The target is an mRNA interferase from Bacillales.
Target sequence: MKRGDVYLADLSPVKGSEQGGKRPVVIIQNNTGNKYSPTVIVAAITGKINKAKIPTHVEIDADTYHLDMDSVILLEQIRTIDKKRLLERLTNLSEEKMKEVDNALAISVDLHPLT
Starting binder, an antibody Fv made of a heavy chain (VH) and a light chain (VL): VH: QVQLQESGPGLVKPSETLSLTCTVSGGVVDYPYRRWGWIRQPPGKGLEWIGSILASGKTDYNPSLKSRVTISVDTSKNQFSLKMNSMTAADTAVYYCARILNIRSKALGGRISVYFLYWGQGTLVTVSS VL: QSALTQPPSVSGAPGQRVAISCTGSSANFGGSIIVHWYQQLPRTAPKLLIYGNNKRPSGVPDRFSGSQSGTSASLVITGLQPEDEADYFCQSFVSSLNVIVFGTGTKVTVL

Predicted starting complex, target first:
Amino acid sequence: MKRGDVYLADLSPVKGSEQGGKRPVVIIQNNTGNKYSPTVIVAAITGKINKAKIPTHVEIDADTYHLDMDSVILLEQIRTIDKKRLLERLTNLSEEKMKEVDNALAISVDLHPLT
Amino acid sequence: QVQLQESGPGLVKPSETLSLTCTVSGGVVDYPYRRWGWIRQPPGKGLEWIGSILASGKTDYNPSLKSRVTISVDTSKNQFSLKMNSMTAADTAVYYCARILNIRSKALGGRISVYFLYWGQGTLVTVSS
Amino acid sequence: QSALTQPPSVSGAPGQRVAISCTGSSANFGGSIIVHWYQQLPRTAPKLLIYGNNKRPSGVPDRFSGSQSGTSASLVITGLQPEDEADYFCQSFVSSLNVIVFGTGTKVTVL
């Protein structure tokens, strides 16, 4: 399990506007945590319904990554979950795509890029 | 790793019904956007698509076989199944289950196709008295 | 009366280049085709080799490549190796009929 891997996860049960059910998630936790922690930090992925107008959303093509449909990563839908919620590894995102994820994550949590 | 495994009888009598099950491990059938399929290959011959199913239960069948084929899904067992009625010697083949994916080609103006990503090992079904 | 036609066989010596054609009709595919390719080693299941005309899945060597022009597609194997001796099938989707079709198959022999 590495940062940038995409898994199918069971996010139920949930309350209110939380993203629930079986859905893809991307691992955004650092690889030391991925190796040693019983939990993992993820961002929810949803089917592509809208234009990418929100800076915390990152589009991913189904064709490029063998996904069931074109999808959007929701960096405002971040969750710490037990690794047991991970059902199946689907794919891994490219370094270039993960740079887009990093930028969207920083915006979502109000962090400014440091170089 | 996603693995698919066919199971069922290797011998079927003429006019009887074939029943095969595909068990999926390392992957999830209970996800409604996933498509699963059946393909067959007579010994020494080519491949023929039989039909496909979404986990929601929506099916598509090869028109030449449609009148005698039923594909179903059992999400509680992480399985999908094939039934084919009125078997004849011409139906003797290796039967495969597979995972089906869509692709859209941007280079060809958004034209759509489908392909078979993961295949089971296959099971030989012989139709004989 | 196959929807996709392939040569029955091709052969080459180790290290050589071989090409396999896959031809569809304009009636079924209009002016263009999307083709996928499968390798079937003896007594094994088919394995995805090329998808979307020219895309290689992870783990497929770069000596395998695919291309398309009009309603025809080609699979090319460069640097032919003994383990490439197999049957190769093309496959496409006829959207006007909503059906999945396979090519007639090509046996590759390594001399």
Everything said here about structure and binding, outcomes included, is computed rather than measured.

In trial 1 the starting design is the running best, and the mutation is VH Asn102Arg, in CDR-H3 (residues are numbered straight along each chain). What does a long, positively charged side chain do here in place of a short polar one?

Result: the mutation is predicted to be neutral, so the starting design remains the running best. Asn102 only grazes the target's Asp63, and Arg102 does no more. The one listed loss is elsewhere, where VH Val2 gives up its contact with the target's Glu88. A side chain at the margin of the interface probably has little to gain or lose by changing.

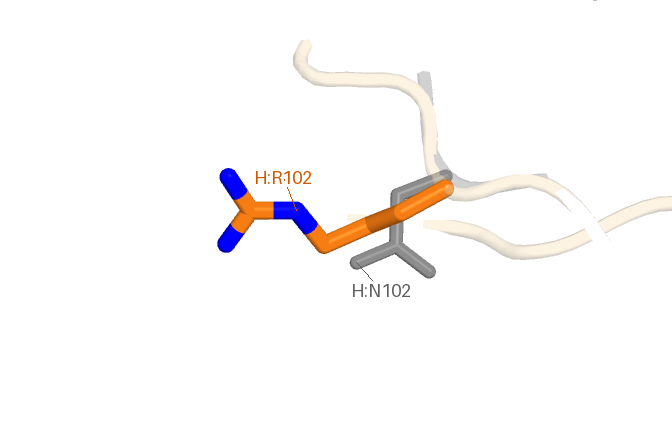
VH Asn102Arg, with the old side chain in gray and the new one in orange; target residues are drawn in blue in these close-ups, but none is near enough to appear here. Each close-up shows one of several predicted models, with close polar atoms joined by dashes; the discussion ignores those that don't recur across predictions.

Trial 2 makes two mutations in VH: Asp30Tyr in CDR-H1 and Leu117Tyr in CDR-H3. Can two aromatic side chains replace an acid and an aliphatic residue?

Result: a predicted loss, and neither mutation is kept. In the running best, Asp30 forms a salt bridge with the target's Lys22, while Leu117 lies against the target's His66. The model does not place either tyrosine with confidence. Tyrosine carries no negative charge to pair with Lys22, which may be part of the reason, but the two mutations came together and their shares cannot be separated.

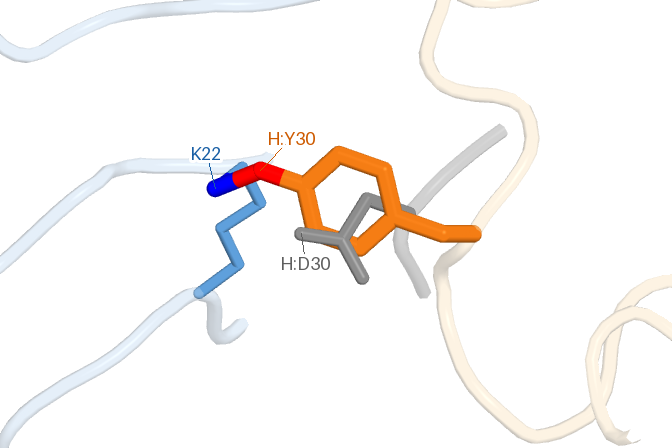
VH Asp30Tyr beside the target's Lys22.

Trial 3 stays in CDR-H1 with VH Gly26Arg and Val28Tyr. How does this stretch take two much larger side chains?

Result: the pair is predicted to be deleterious, and the running best is unchanged. Gly26 has only a marginal contact with the target's Glu88. Val28 does more, resting on the target's Leu8 and Leu87 while its backbone hydrogen-bonds to Glu88. Neither new residue is confidently positioned in the model. Added bulk may disturb a close fit, though the trial cannot say which residue matters more.

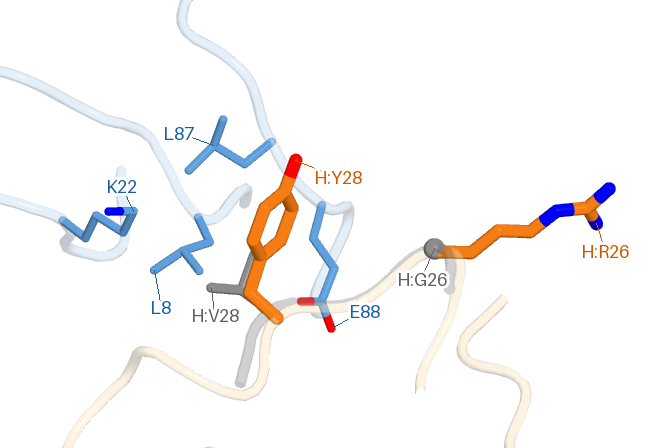
VH Gly26Arg and Val28Tyr, with the target's Leu8, Lys22, Leu87 and Glu88.

Trial 4 combines VH Val28Ala and Tyr31Phe, both in CDR-H1. One shortens a hydrophobic side chain; the other removes only a hydroxyl. What is the combined effect?

Result: computed binding goes down, and the design is not carried forward. Val28 begins with its contacts to the target's Leu8, Leu87 and Glu88, and Tyr31 lies against the target's Leu8, Lys22 and Asp68. The model gives no reliable position for either replacement. Alanine offers less hydrophobic surface than valine, a possible cause, but the pairing leaves the blame open.

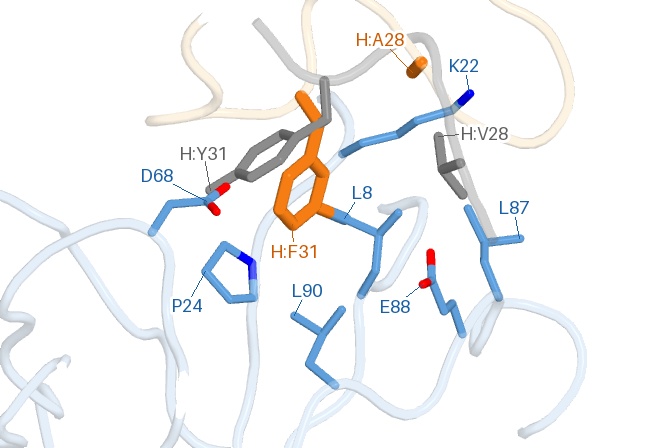
VH Val28Ala and Tyr31Phe, with target residues including Leu8, Lys22, Asp68, Leu87 and Glu88.

Trial 5 turns to CDR-H3 with VH Ile103Val and Tyr115Arg. One mutation trims a hydrophobic side chain slightly, and the other swaps an aromatic residue for a positively charged one. Which way does the prediction move?

Result: a large predicted gain, and both mutations enter the running best. Tyr115 had hydrogen-bonded to the target's His66 and lain against it. Arg115 keeps a hydrogen bond to His66 and adds a salt bridge with the target's Asp63, as well as a hydrogen bond to that residue's backbone. Val103 touches the target's Ala62 and Asp63, where Ile103 touched only Asp63. Elsewhere, VH Ser105 gains a hydrogen bond to the target's Asp61, while VH Arg34 loses its salt bridge with Asp68. Placing a positive charge beside an acid is a likely contributor, but the gain belongs to the pair.

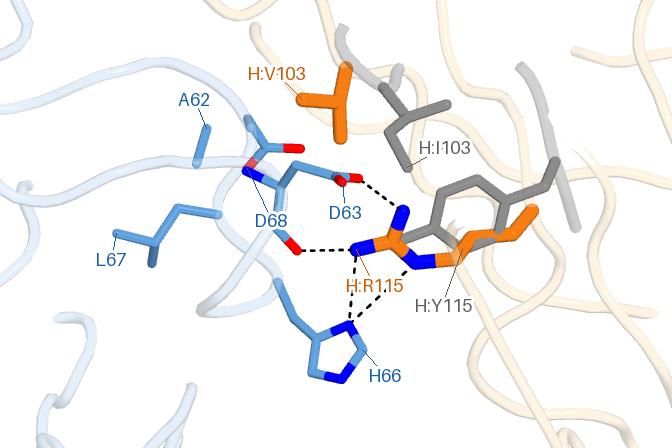
VH Ile103Val and Tyr115Arg, with the target's Ala62, Asp63, His66, Leu67 and Asp68.

Trial 6 pairs VH Tyr31Phe in CDR-H1 with VH Leu108Asn in CDR-H3. Does losing a hydroxyl in one loop and a hydrophobic side chain in another change the ranking?

Result: the two together are predicted to be tolerated, with no real change, and the running best stands. Phe31 keeps Tyr31's contacts with the target's Leu8 and Lys22. Asn108 nearly loses the contact Leu108 had with Asp63, and VL Lys55 loses its salt bridge with that same aspartate. VH Ser113 gains a hydrogen bond to it, and VH Val103 reaches Asp68. These gains and losses may roughly cancel.

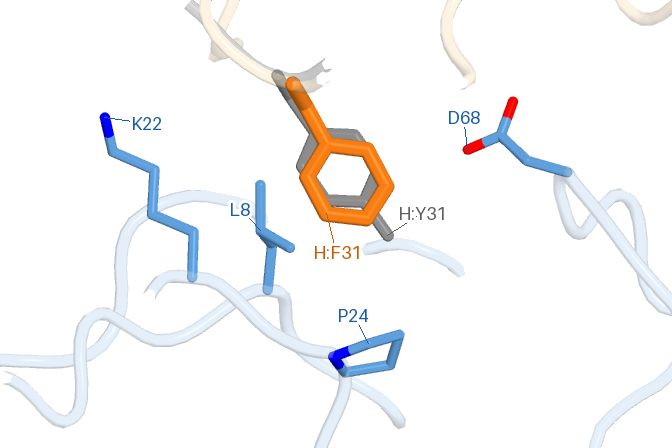
VH Tyr31Phe, with the target's Leu8, Lys22, Pro24 and Asp68.

Trial 7 places VH Leu101Ala and Asn102Asp side by side in CDR-H3. What follows from cutting back a hydrophobic side chain and adding a negative charge next to it?

Result: the pair is predicted to be damaging and is dropped. Leu101 covers the target's His66, Leu67 and Asp68, and Ala101 holds none of these contacts. Residue 102 stays at the edge of Asp68 before and after. VH Arg115 also loses its hydrogen bond to the backbone of Asp63, and VH Leu117 its contact with His66. The lost hydrophobic surface at 101 is a plausible cause, although Asn102Asp cannot be cleared.

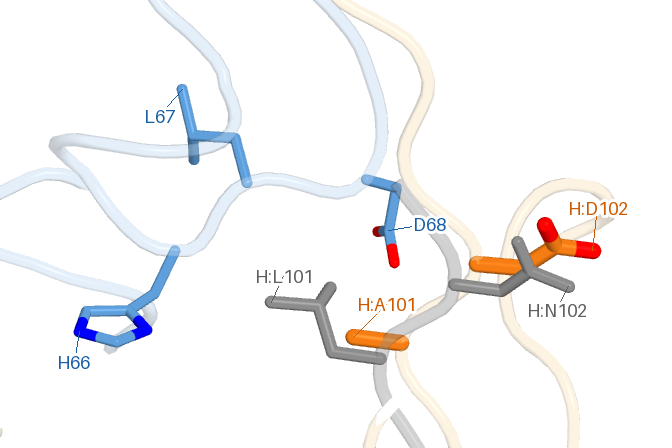
VH Leu101Ala and Asn102Asp, with the target's His66, Leu67 and Asp68.

Trial 8 moves to the light chain with a single mutation, VL Pro57Gln in CDR-L2. What can a polar, flexible side chain offer where proline sat?

Result: computed binding goes up, and Gln57 joins the running best. Pro57 has no lasting contact with the target, whereas Gln57 hydrogen-bonds to His66. Nearby, VL Tyr51 and Lys55 both come to rest against the target's Thr64. The new polar contact probably helps, and since the mutation was made alone, the gain is its own.

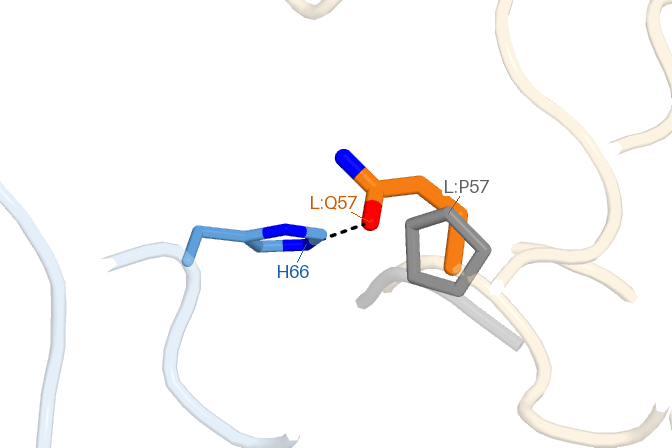
VL Pro57Gln beside the target's His66.

Trial 9 makes VH Ser105Tyr and Tyr118Ser, both in CDR-H3. What happens when a small residue becomes large and a large one becomes small?

Result: a large predicted loss, so neither mutation is kept. Ser105 hydrogen-bonds to the target's Asp61 and Asp70. Tyr105 gives up both and instead contacts and hydrogen-bonds to Asp63. Tyr118 has only a slight contact with the target's Leu90, which Ser118 lacks. VH Leu108 also leaves Asp63, and VL Tyr51 and Lys55 leave Thr64. The larger side chain at 105 may not fit where serine did, but the trial does not isolate it.

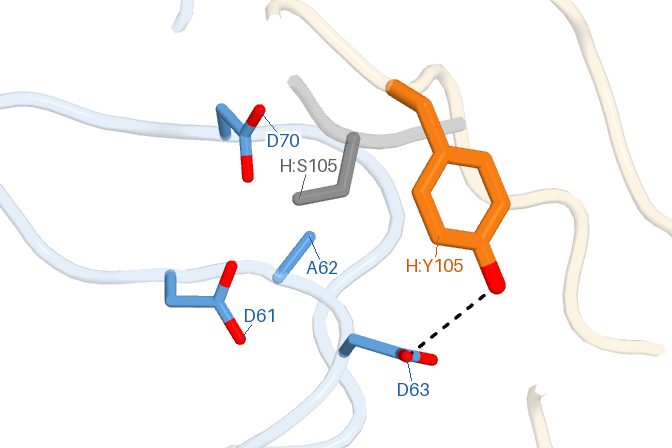
VH Ser105Tyr, with the target's Asp61, Ala62, Asp63 and Asp70.

Trial 10 changes VL Gln57Leu in CDR-L2. Leucine is close to glutamine in size but has no polar group, so is size enough?

Result: the mutation is predicted to be deleterious, and Gln57 stays. Leu57 loses the hydrogen bond to the target's His66 and keeps only a faint contact with it. VL Tyr51 and Lys55 also lose their contacts with Thr64. This suggests that polarity, more than bulk, is what serves this position.

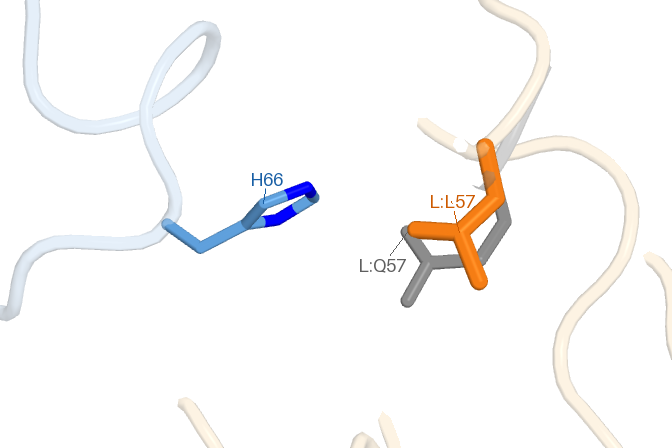
VL Gln57Leu beside the target's His66.

Trial 11 tests VH Ser113Thr in CDR-H3, which adds one methyl group and keeps the hydroxyl. Is so small a step felt?

Result: it is predicted to be neutral, and the running best does not change. Both Ser113 and Thr113 sit at the fringe of the target's Asp63. With similar chemistry and so slight a contact, little difference would be expected.

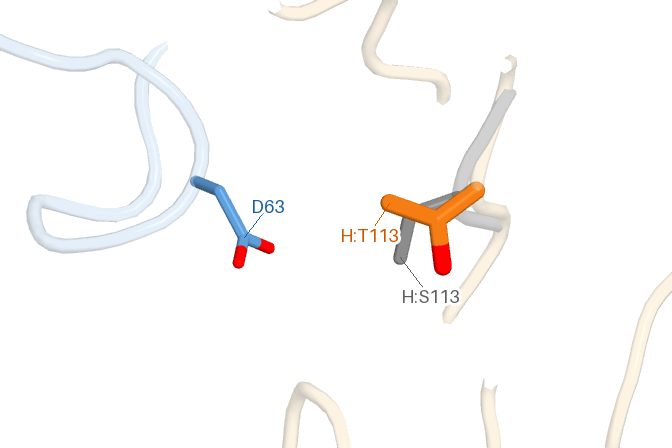
VH Ser113Thr beside the target's Asp63.

Trial 12 combines VH Val28Ile in CDR-H1 with VL Tyr51Phe, a light-chain framework position. How do two conservative mutations fare together?

Result: the pair is predicted to be tolerated, with no meaningful shift, and the running best is retained. Ile28 keeps the contact with the target's Leu87 and the backbone hydrogen bond to Glu88, though it loses Leu8. Phe51 loses Tyr51's hydrogen bond to the backbone of Thr64 but still lies against Thr64 and His66. Keeping the hydrophobic character at 28 and the aromatic ring at 51 may be what preserves the prediction.

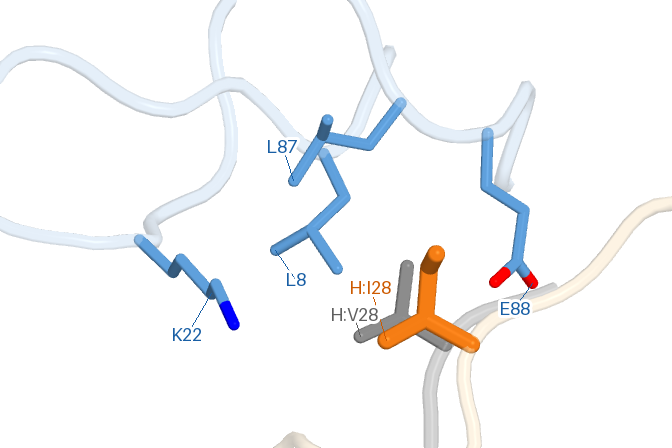
VH Val28Ile, with the target's Leu8, Lys22, Leu87 and Glu88.

Trial 13 returns to the light-chain framework with VL Tyr51Leu, on its own. Can an aliphatic side chain stand in for the aromatic one?

Result: a predicted loss, and Tyr51 is kept. Leu51 still touches the target's His66 but loses both its contact with Thr64 and the hydrogen bond to that residue's backbone. VL Lys55 loses Thr64 as well. Leucine lacks the flat ring of tyrosine, which may leave it unable to cover both target residues.

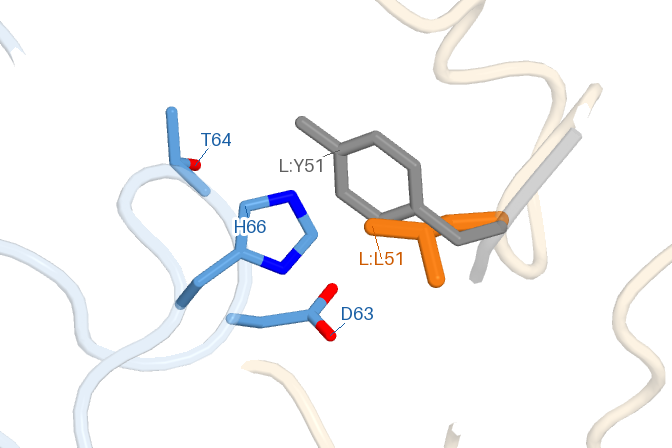
VL Tyr51Leu, with the target's Asp63, Thr64 and His66.

Trial 14 places a small polar residue at the same position, VL Tyr51Asn. Is polarity a workable substitute there?

Result: the mutation is predicted to be damaging and is not carried forward. Asn51 has only weak contact with the target's Asp63 and His66, and nothing remains of Tyr51's contact and hydrogen bond with Thr64. The likely reason is that asparagine is too small, and has no ring, to cover the same surface.

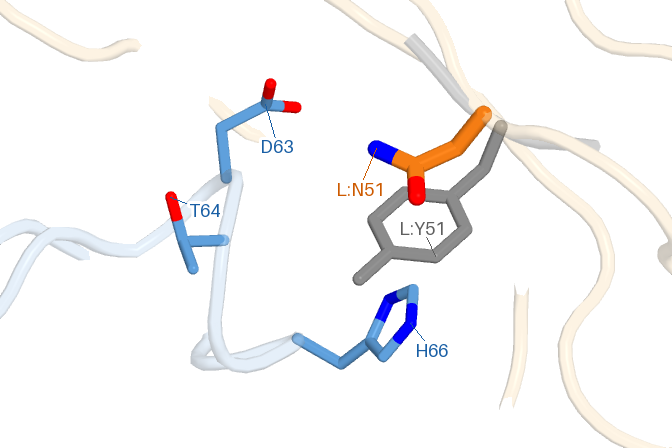
VL Tyr51Asn, with the target's Asp63, Thr64 and His66.

Trial 15 joins VH Gly27Leu in CDR-H1 to VH Ser105Pro in CDR-H3. What do a larger hydrophobic residue in one loop and a rigid one in the other bring?

Result: computed binding goes down sharply, and the running best is unchanged. Leu27 gains contact with the target's Glu88, but VH Val2 loses its own contact there, and VH Asp30 loses a backbone hydrogen bond to Lys22. Pro105 touches Asp63 and gives up serine's hydrogen bonds to Asp61 and Asp70. Proline has no hydroxyl to replace them, a probable part of the loss, though Gly27Leu may share in it.

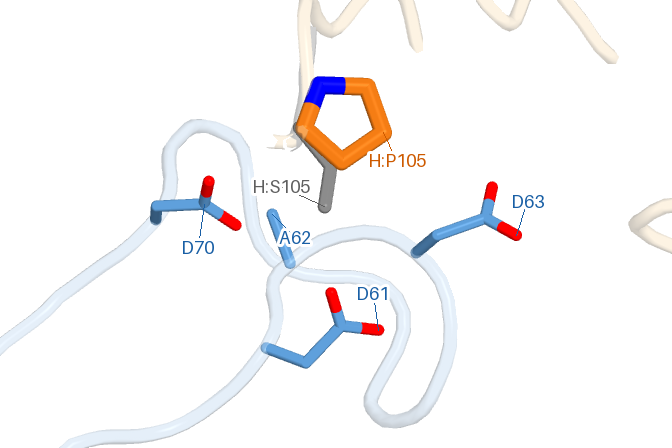
VH Ser105Pro, with the target's Asp61, Ala62, Asp63 and Asp70.

Trial 16 is a single mutation in CDR-H1, VH Tyr31Thr. What changes when a large aromatic side chain gives way to a small polar one?

Result: the mutation is predicted to be advantageous, and Thr31 enters the running best. Tyr31 rested on the target's Leu8 and Lys22, while Thr31 scarcely meets Leu8. The neighboring VH Tyr33 leaves Asp68 and now contacts the target's Leu8, Arg23 and Pro24. VH Val28 loses Leu8, and VH Asp30 loses its backbone hydrogen bond to Lys22. The smaller residue may make room for Tyr33 to take up these contacts.

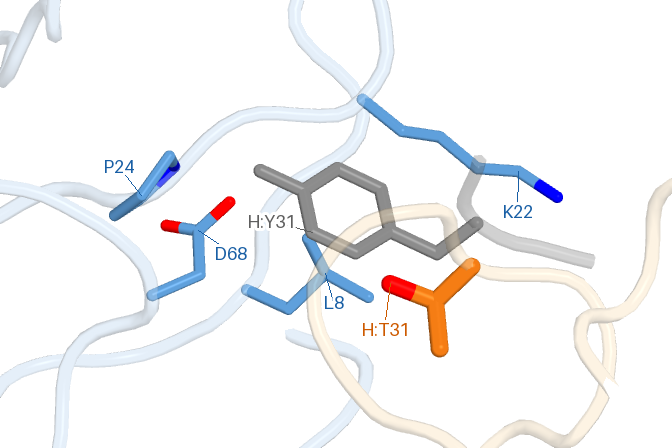
VH Tyr31Thr, with the target's Leu8, Lys22, Pro24 and Asp68.

Trial 17 makes VH Asn102Arg and Lys106Arg, both in CDR-H3. Does more positive charge in this loop alter the outcome?

Result: together they are predicted to be neutral, and the running best stays in place. Arg102, like Asn102, has only a light contact with the target's Asp68. Residue 106 keeps its backbone hydrogen bond to Asp70, and Arg106 adds a salt bridge with the target's Glu59. VH Arg34 loses its contact with Leu90. The contacts do not make clear why the added salt bridge brings no gain.

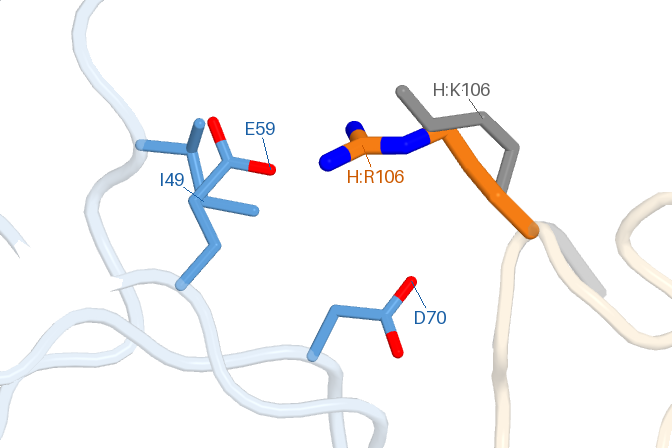
VH Lys106Arg, with the target's Ile49, Glu59 and Asp70.

The overall best is therefore the design from trial 16. It differs from the start by VH Tyr31Thr, Ile103Val and Tyr115Arg and by VL Pro57Gln, and its predicted gain over the start is large.
Final design: VH: QVQLQESGPGLVKPSETLSLTCTVSGGVVDTPYRRWGWIRQPPGKGLEWIGSILASGKTDYNPSLKSRVTISVDTSKNQFSLKMNSMTAADTAVYYCARILNVRSKALGGRISVRFLYWGQGTLVTVSS VL: QSALTQPPSVSGAPGQRVAISCTGSSANFGGSIIVHWYQQLPRTAPKLLIYGNNKRQSGVPDRFSGSQSGTSASLVITGLQPEDEADYFCQSFVSSLNVIVFGTGTKVTVL

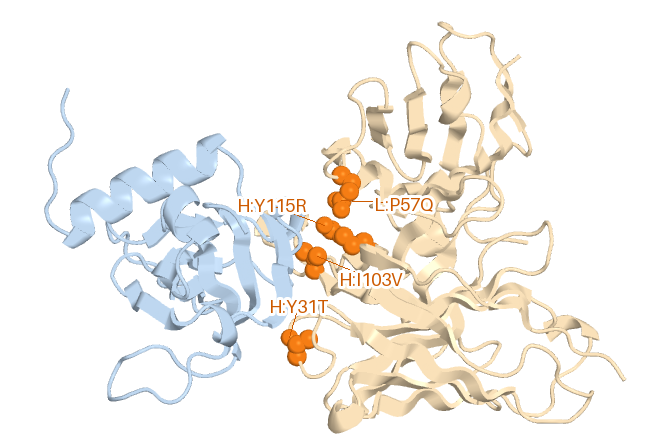
The whole final complex, with the target in pale blue, the binder in pale orange, and the side chains that differ from the start as orange spheres.

What does this target want from a binder? Its surface here is rich in acids, and the predictions favor meeting them with positive or hydrogen-bonding groups from CDR-H3. In the final model, VH Arg115 pairs with Asp63, VH Arg99 with Glu88, and VH Ser105 hydrogen-bonds to Asp61 and Asp70. Arg115 arrived together with Val103, so its own share is unproven, and Arg99 was never varied. At 105, a small hydroxyl residue looks best kept: both tyrosine and proline came with large predicted losses, though each had a partner mutation.

Around His66 and Thr64, the light chain gives the clearest lessons. VL 51 favors an aromatic side chain, since leucine and asparagine each lose alone while phenylalanine is tolerated alongside another mutation. VL 57 favors glutamine over both proline and leucine. On the heavy chain, Leu101 and Leu117 supply hydrophobic contact near His66; replacing either is best avoided, although both were tested only in pairs.

In CDR-H1, the predictions favor a small residue at 31, which leaves Tyr33 against Leu8, Arg23 and Pro24. A medium-sized hydrophobic residue suits 28, where isoleucine is tolerated and tyrosine and alanine appear only in losing pairs. An acid at 30 suits Lys22, with the same caution about pairing. Positions at the margin, such as VH 102 and 113, offer little: arginine at 102 and threonine at 113 leave the prediction where it was.